Side-chain replacements in a nanobody against 4a-hydroxytetrahydrobiopterin dehydratase

The starting design is a 122-residue nanobody modelled against 4a-hydroxytetrahydrobiopterin dehydratase from Ottowia. All structures here, and the effect of every replacement, come from computed predictions rather than measurements.

Target sequence: MSTLPGWRTTTLNAAPAIEKHWRLPGFRQAMALAQAVADLAEQLNHHPDLLVSYGHCTVRWTTHDAGGVTALDLDAARHTDALAERLGATAHTA

Starting nanobody: QVQLVESGGGLVQAGGSLRLSCAASGRTISNYNVGWFRQAPGKERDIVAAILSIGGDTYYADSVKGRFTISRDNAKNTVYLQMNSLKPEDTAVYYCNAARYPPRGGPRGFSWGQGTQVTVSS

A model of the two together, with the target as the first chain:
């Protein structure tokens, strides 16, 4: 059985979503993860929110026209974890 | 298009078991990523478990891991949630959701069921 470790639901003003934070060595590596996730999003025709800062990448999945998280977002998160692993990212919480 | 009906909820004592069903019609459920979600009064709808269309991989929230099992029966076009060792904290309305990425040139497909109440007494 598998889980989505490190993915959290948000309770902020935006629609309900799941999000996860990664740490990378620097800005270029964080951008590389964001680009990989962007390429995935284009393949899926389903797009996340991305936030990149020095050494960090945050990915946030939701299904806006469903009003929140669906099983589609869980699948997208699984793909995101695989990309992050290949790029050497480490899960990070605040 | 895909229409979902949840059933199997009810009142059960702590430590008991229930099996929820999410019966699909209109479309073949195995083509969808299916999730069980729950919402307690005054709380957000939370992920409980999911079964993916391709490969059949499963996901569980930490709070239910080891106690709940999601499964799919393609012959009955139904996804199940077996809930064992139930706790009062599991009390909620349980919903299933079926979703798939948009096909080439098509709209995103998703649907929610109506929900089924699960109440776990101490």

Residues are numbered sequentially along each chain, not by an antibody scheme. The nanobody's CDR3 lies across the target's L44 to H46, T63 to A66 and T70 to A76. CDR1 touches the target's helical A71, while CDR2 reaches D75 and R78 and joins nearby framework residues against the target's N-terminal residues, M1 to L4. Each trial is compared with the parent sequence, meaning the best design up to that point.

Trial 1. R108D replaces a CDR3 arginine that hydrogen-bonds to the target's H46, lies against T63 and L72, and forms a salt bridge with D65. Predicted binding diminishes sharply, and the parent sequence stands. The variant has no reliable placement on the target, probably because it puts a negative charge near the target's acidic D65 and is too short to keep the other contacts.

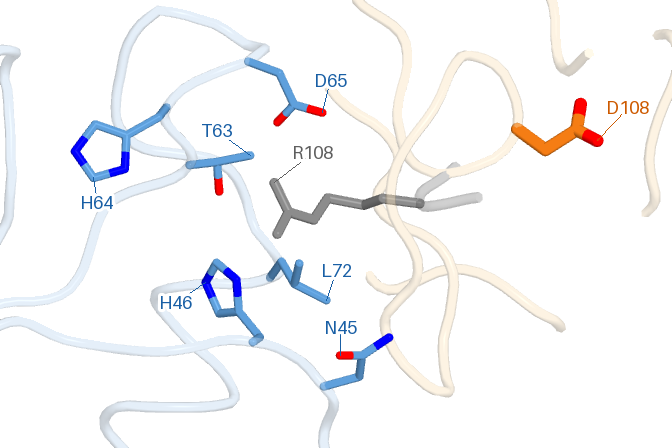
R108D, laid onto the earlier design's pose, near target N45, H46, T63, D65 and L72, with the old side chain gray, the new one orange and target residues blue. These views use one predicted model apiece and draw its polar contacts as dashes; some don't hold up in repeat predictions, and the text doesn't count them.

Trial 2. In CDR1, N33M replaces an asparagine resting on the target's A71. This is predicted to boost binding, and M33 enters the parent sequence. Methionine reaches the target's L72 and D75, and a longer, nonpolar side chain plausibly covers that leucine better. In CDR2, the nanobody's L52 gains contact with target L74 and its S53 hydrogen-bonds to target R78, while its T58 loses a backbone hydrogen bond to target S2.

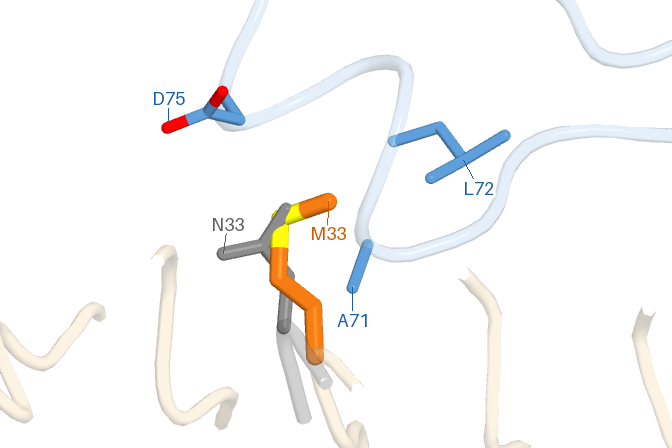
N33M beside target A71, L72 and D75.

Trial 3. Y101V replaces a CDR3 tyrosine that packs against the target's L44, H46, L72 and D75, and hydrogen-bonds to D75 and the backbone of L72 and A76. The prediction is diminished binding, so tyrosine stays. Valine touches only the target's N45 and L72, and the nanobody's P102 slips off N45. A short hydrocarbon side chain probably cannot span the site, and it offers no hydrogen bonds.

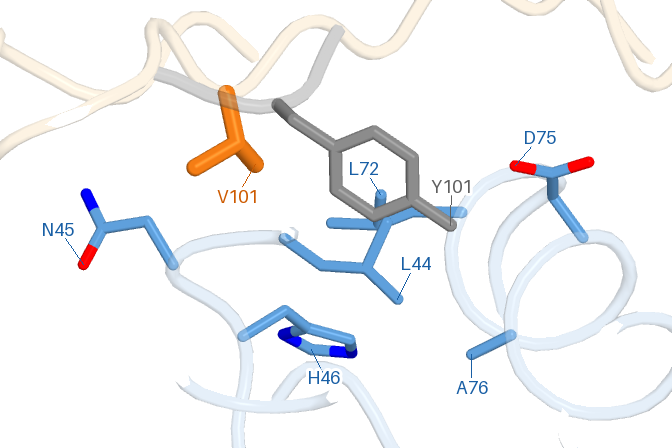
Y101V with target L44, N45, H46, L72, D75 and A76.

Trial 4. Y101W exchanges the same tyrosine, with its hydrogen bonds around the target's L72, D75 and A76, for a larger ring. Binding is predicted to diminish, and the parent sequence is kept. The nanobody shifts: tryptophan meets the target's L44 and D75 and hydrogen-bonds to H79, but tyrosine's hydrogen bonds are gone, as are two from CDR2. The bulkier ring seems to fit only at the cost of other contacts.

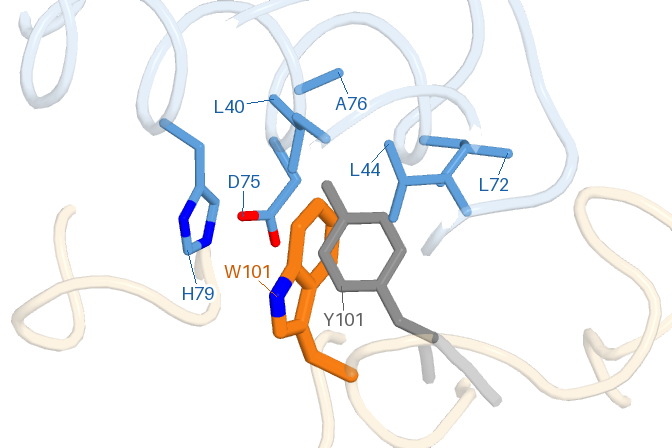
Y101W, with the old binder laid onto the new pose, among target L44, L72, D75, A76 and H79.

Trial 5. Four replacements come together: D57W, Y59D, A99V and F110I. In CDR2, D57 hydrogen-bonds to the target's M1 and S2 and forms a salt bridge with R78, while Y59 rests on target L4 and L74. In CDR3, A99 touches target L72, and F110 touches target D65 and A66. The set is predicted to boost binding, and all four are carried forward.

W57 now lies against the target's T3 and R78, and D59 hydrogen-bonds to the side chains and backbone of target S2 and T3. The nanobody's Y60 adds backbone hydrogen bonds to S2, while its S53 and T58 lose their bonds to the target. V99 and I110 keep their predecessors' partners. A better hold on the target's N-terminus may explain the gain, but no single replacement can be credited.

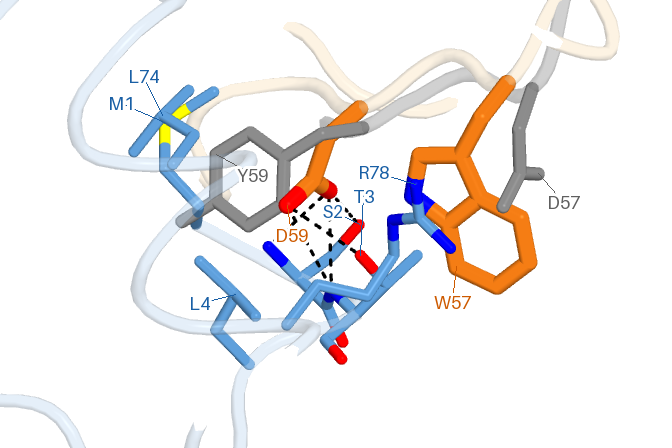
Y59D and D57W near target M1 to L4, L74 and R78.

Trial 6. L52M replaces a CDR2 leucine touching the target's A71 and D75. Predicted binding is essentially unchanged, and the parent sequence keeps leucine. Methionine retains only the D75 contact, which suggests that leucine's contact with A71 contributes little.

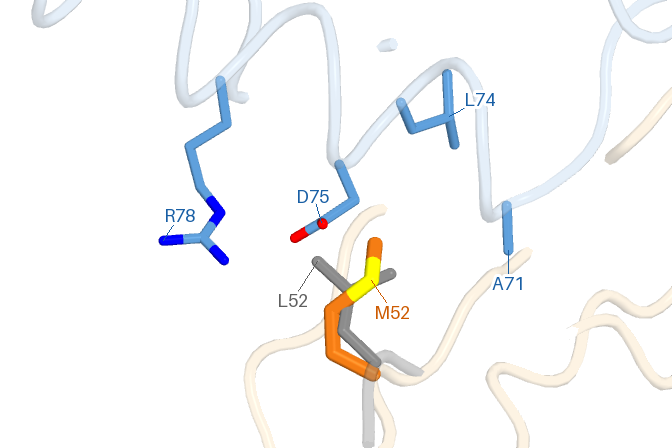
L52M near target A71, L74, D75 and R78.

Trial 7. R108Y replaces the arginine that now hydrogen-bonds to the target's H46, touches T63 and pairs with D65. The change is predicted to boost binding and joins the parent sequence. Tyrosine keeps the hydrogen bond and packs against the target's H46, T63 and L72, while the nanobody's V99 gains contact with target T70. The salt bridge is therefore dispensable in the model. A neutral ring probably compensates by covering more surface, without the repulsion suspected for aspartate.

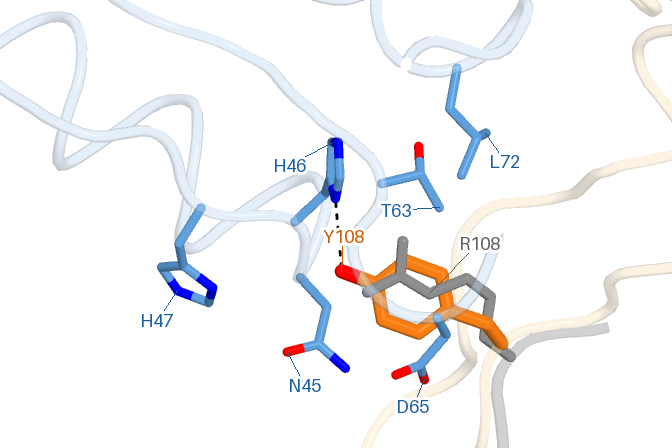
R108Y among target N45, H46, H47, T63, D65 and L72.

Trial 8. V99D replaces the CDR3 valine lying against the target's T70 and L72. A large loss of binding is predicted, so valine remains. The variant finds no dependable binding position. The likely cost is burying a charge against leucine: aspartate would shed water there with no positive partner in return.

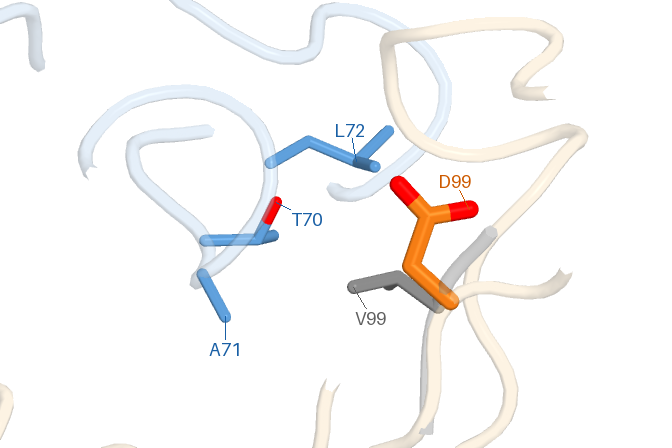
V99D, laid onto the earlier design's pose, beside target T70, A71 and L72.

Trial 9. R100W replaces a CDR3 arginine that only grazes the target's L72. It is predicted to diminish binding greatly and is set aside. Tryptophan makes no consistent contact with the target. Its neighbour Y101 loses its hold on target H46 and L72, though it gains a hydrogen bond to the backbone of target L44. Position 100 may matter by shaping the loop that presents Y101.

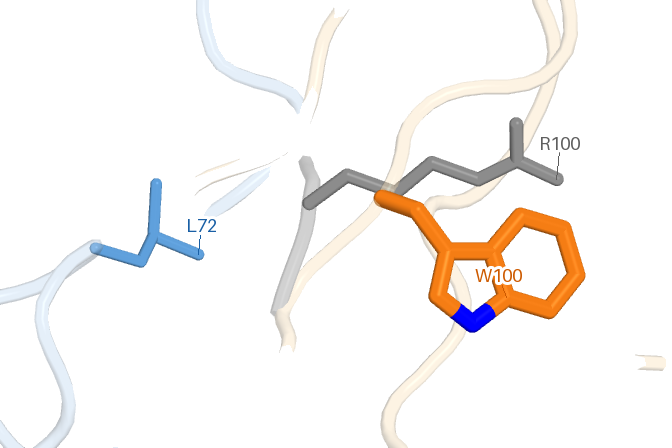
R100W near target L72.

Trial 10. P102T replaces a CDR3 proline resting on the target's N45. Predicted binding diminishes, leaving the parent sequence as it is. The new residue makes a backbone hydrogen bond to N45, but the nanobody's Y108 loses its contacts with target H46 and T63. Proline restricts backbone rotation, so it may help hold the rest of the loop in place.

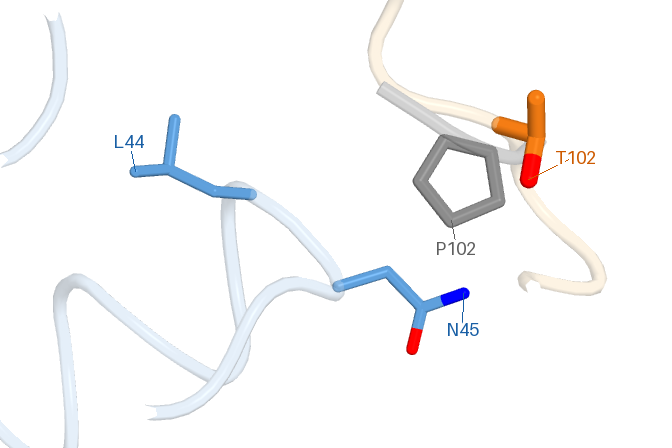
P102T beside target L44 and N45.

Trial 11. D59L replaces the CDR2 aspartate that touches the target's M1 and T3 and hydrogen-bonds to S2 and T3. This is predicted to diminish binding, and aspartate is retained. Leucine packs against the target's M1 and L4 but cannot supply those hydrogen bonds, and the nanobody's K65 also loses one to target S2. These terminal residues appear to reward a polar partner more than added hydrophobic contact.

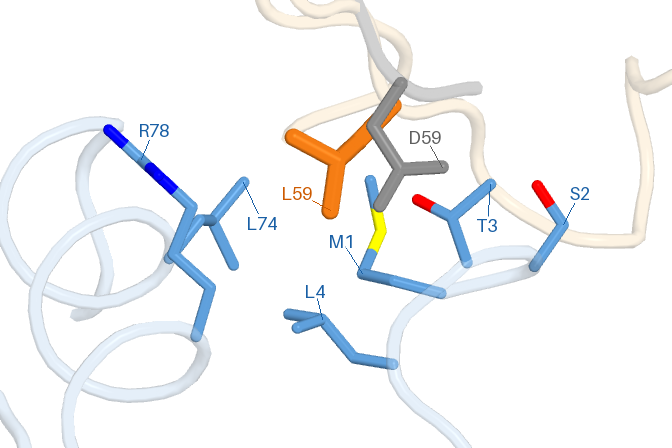
D59L near target M1 to L4, L74 and R78.

Trial 12. Y101F removes only the hydroxyl from the tyrosine that sits among the target's L44, H46 and L72 and hydrogen-bonds to D75 and the nearby backbone. Binding is expected to diminish, so the parent sequence holds. Phenylalanine keeps the packing against L44, H46 and L72 but loses the D75 contact and all the hydrogen bonds. Because the ring is unchanged, this points directly to the value of the hydroxyl.

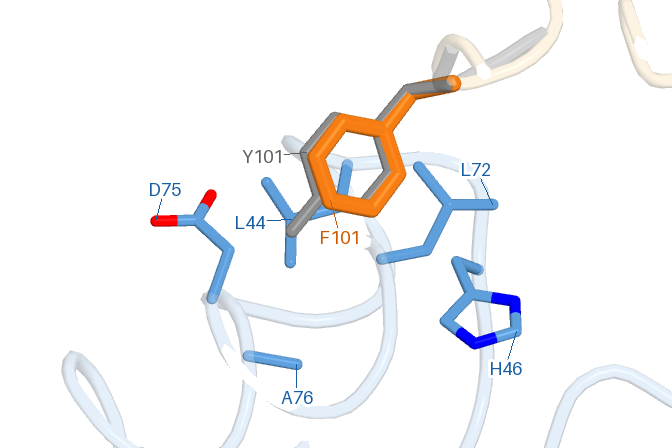
Y101F with target L44, H46, L72, D75 and A76.

Trial 13. Y101W is tried in the current parent sequence, where the tyrosine still links the target's L44 and H46 with L72, D75 and A76. Here it is predicted to diminish binding severely, and it is not adopted. Tryptophan touches only target L44 and L72, without the H79 bond of trial 4. The nanobody's Y108 leaves target T63 and hydrogen-bonds to the backbone of target N45. The larger ring seems unable to reproduce tyrosine's fit in either background.

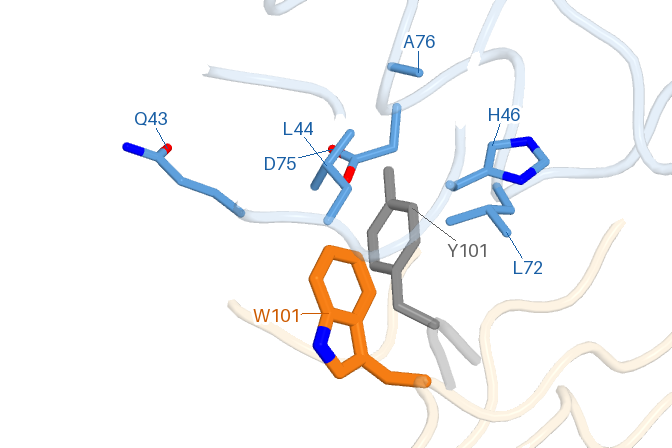
Y101W with target Q43, L44, H46, L72, D75 and A76.

Trial 14. Y101H puts a smaller, polar ring in place of the tyrosine bonded to the target's L72, D75 and A76. Diminished binding is predicted, and tyrosine stays. Histidine touches target L44 and L72 and hydrogen-bonds to the backbone of L44, while the nanobody's V99 loses target T70. Histidine is probably too short to reach the tyrosine hydroxyl's partners.

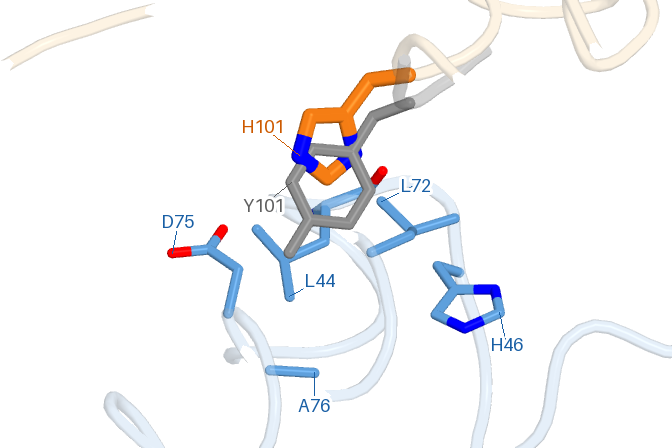
Y101H with target L44, H46, L72, D75 and A76.

Trial 15. L52G removes the side chain of a CDR2 leucine that now touches only the target's D75. The replacement is predicted to boost binding and passes into the parent sequence. Glycine has no lasting contact of its own, but the nanobody's W57 now packs against target A71 and D75 and hydrogen-bonds to D75. Removing leucine likely gives the tryptophan room to settle against the helix, which the similarly sized methionine would not.

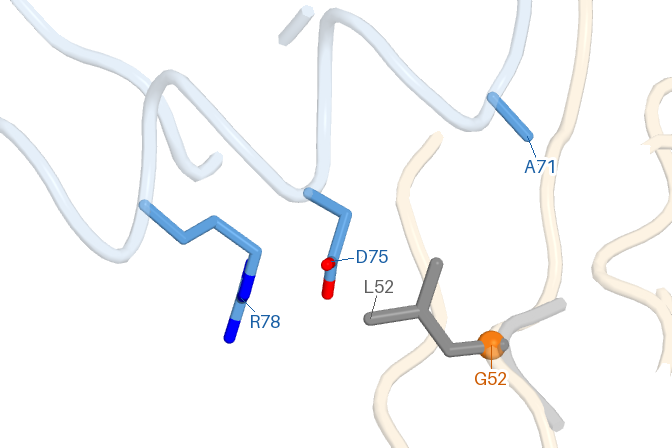
L52G near target A71, D75 and R78.

Trial 16. P103I replaces a CDR3 proline whose backbone hydrogen-bonds to the target's N45. Predicted binding hardly moves, and the parent sequence keeps proline. Isoleucine only brushes N45, suggesting that neither this hydrogen bond nor this proline's ring matters much.

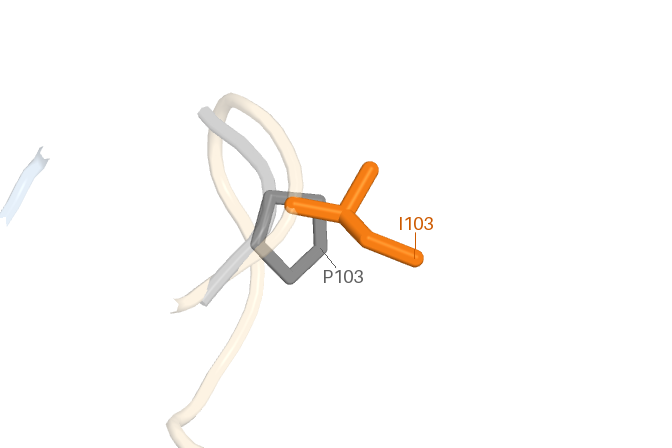
P103I, with no target residue close enough to be drawn.

The best design is the one from trial 15, carrying N33M, L52G, D57W, Y59D, A99V, R108Y and F110I. Its interface is confidently modelled, and its predicted binding is far better than that of the starting design.

Final nanobody: QVQLVESGGGLVQAGGSLRLSCAASGRTISNYMVGWFRQAPGKERDIVAAIGSIGGWTDYADSVKGRFTISRDNAKNTVYLQMNSLKPEDTAVYYCNAVRYPPRGGPYGISWGQGTQVTVSS

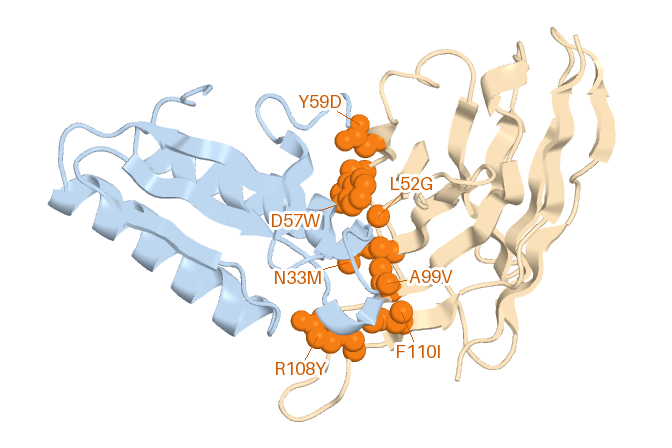
The whole final complex, with the target pale blue, the binder pale orange and the side chains that differ from the start as orange spheres.

The predictions favor a binder that surrounds the target's L72 with uncharged side chains and makes well-placed hydrogen bonds nearby. At nanobody position 101 they favor tyrosine, whose ring packs among target L44, H46 and L72 while it hydrogen-bonds around D75. Valine, phenylalanine, histidine and tryptophan all fall short. Methionine at 33 and tyrosine at 108 add cover for L72, alongside a small nonpolar residue at 99. In CDR2, they favor aspartate at 59 for the target's S2 and T3, and glycine at 52, which appears to let W57 lie against the target's helix from A71 to R78. I110 covers target D65 and A66, though its own contribution is untested.

The predictions disfavor aspartate at 99 or 108 and leucine at 59. They also favor keeping R100 and P102, whose tested replacements disturb other CDR3 contacts even though these residues touch little of the target themselves.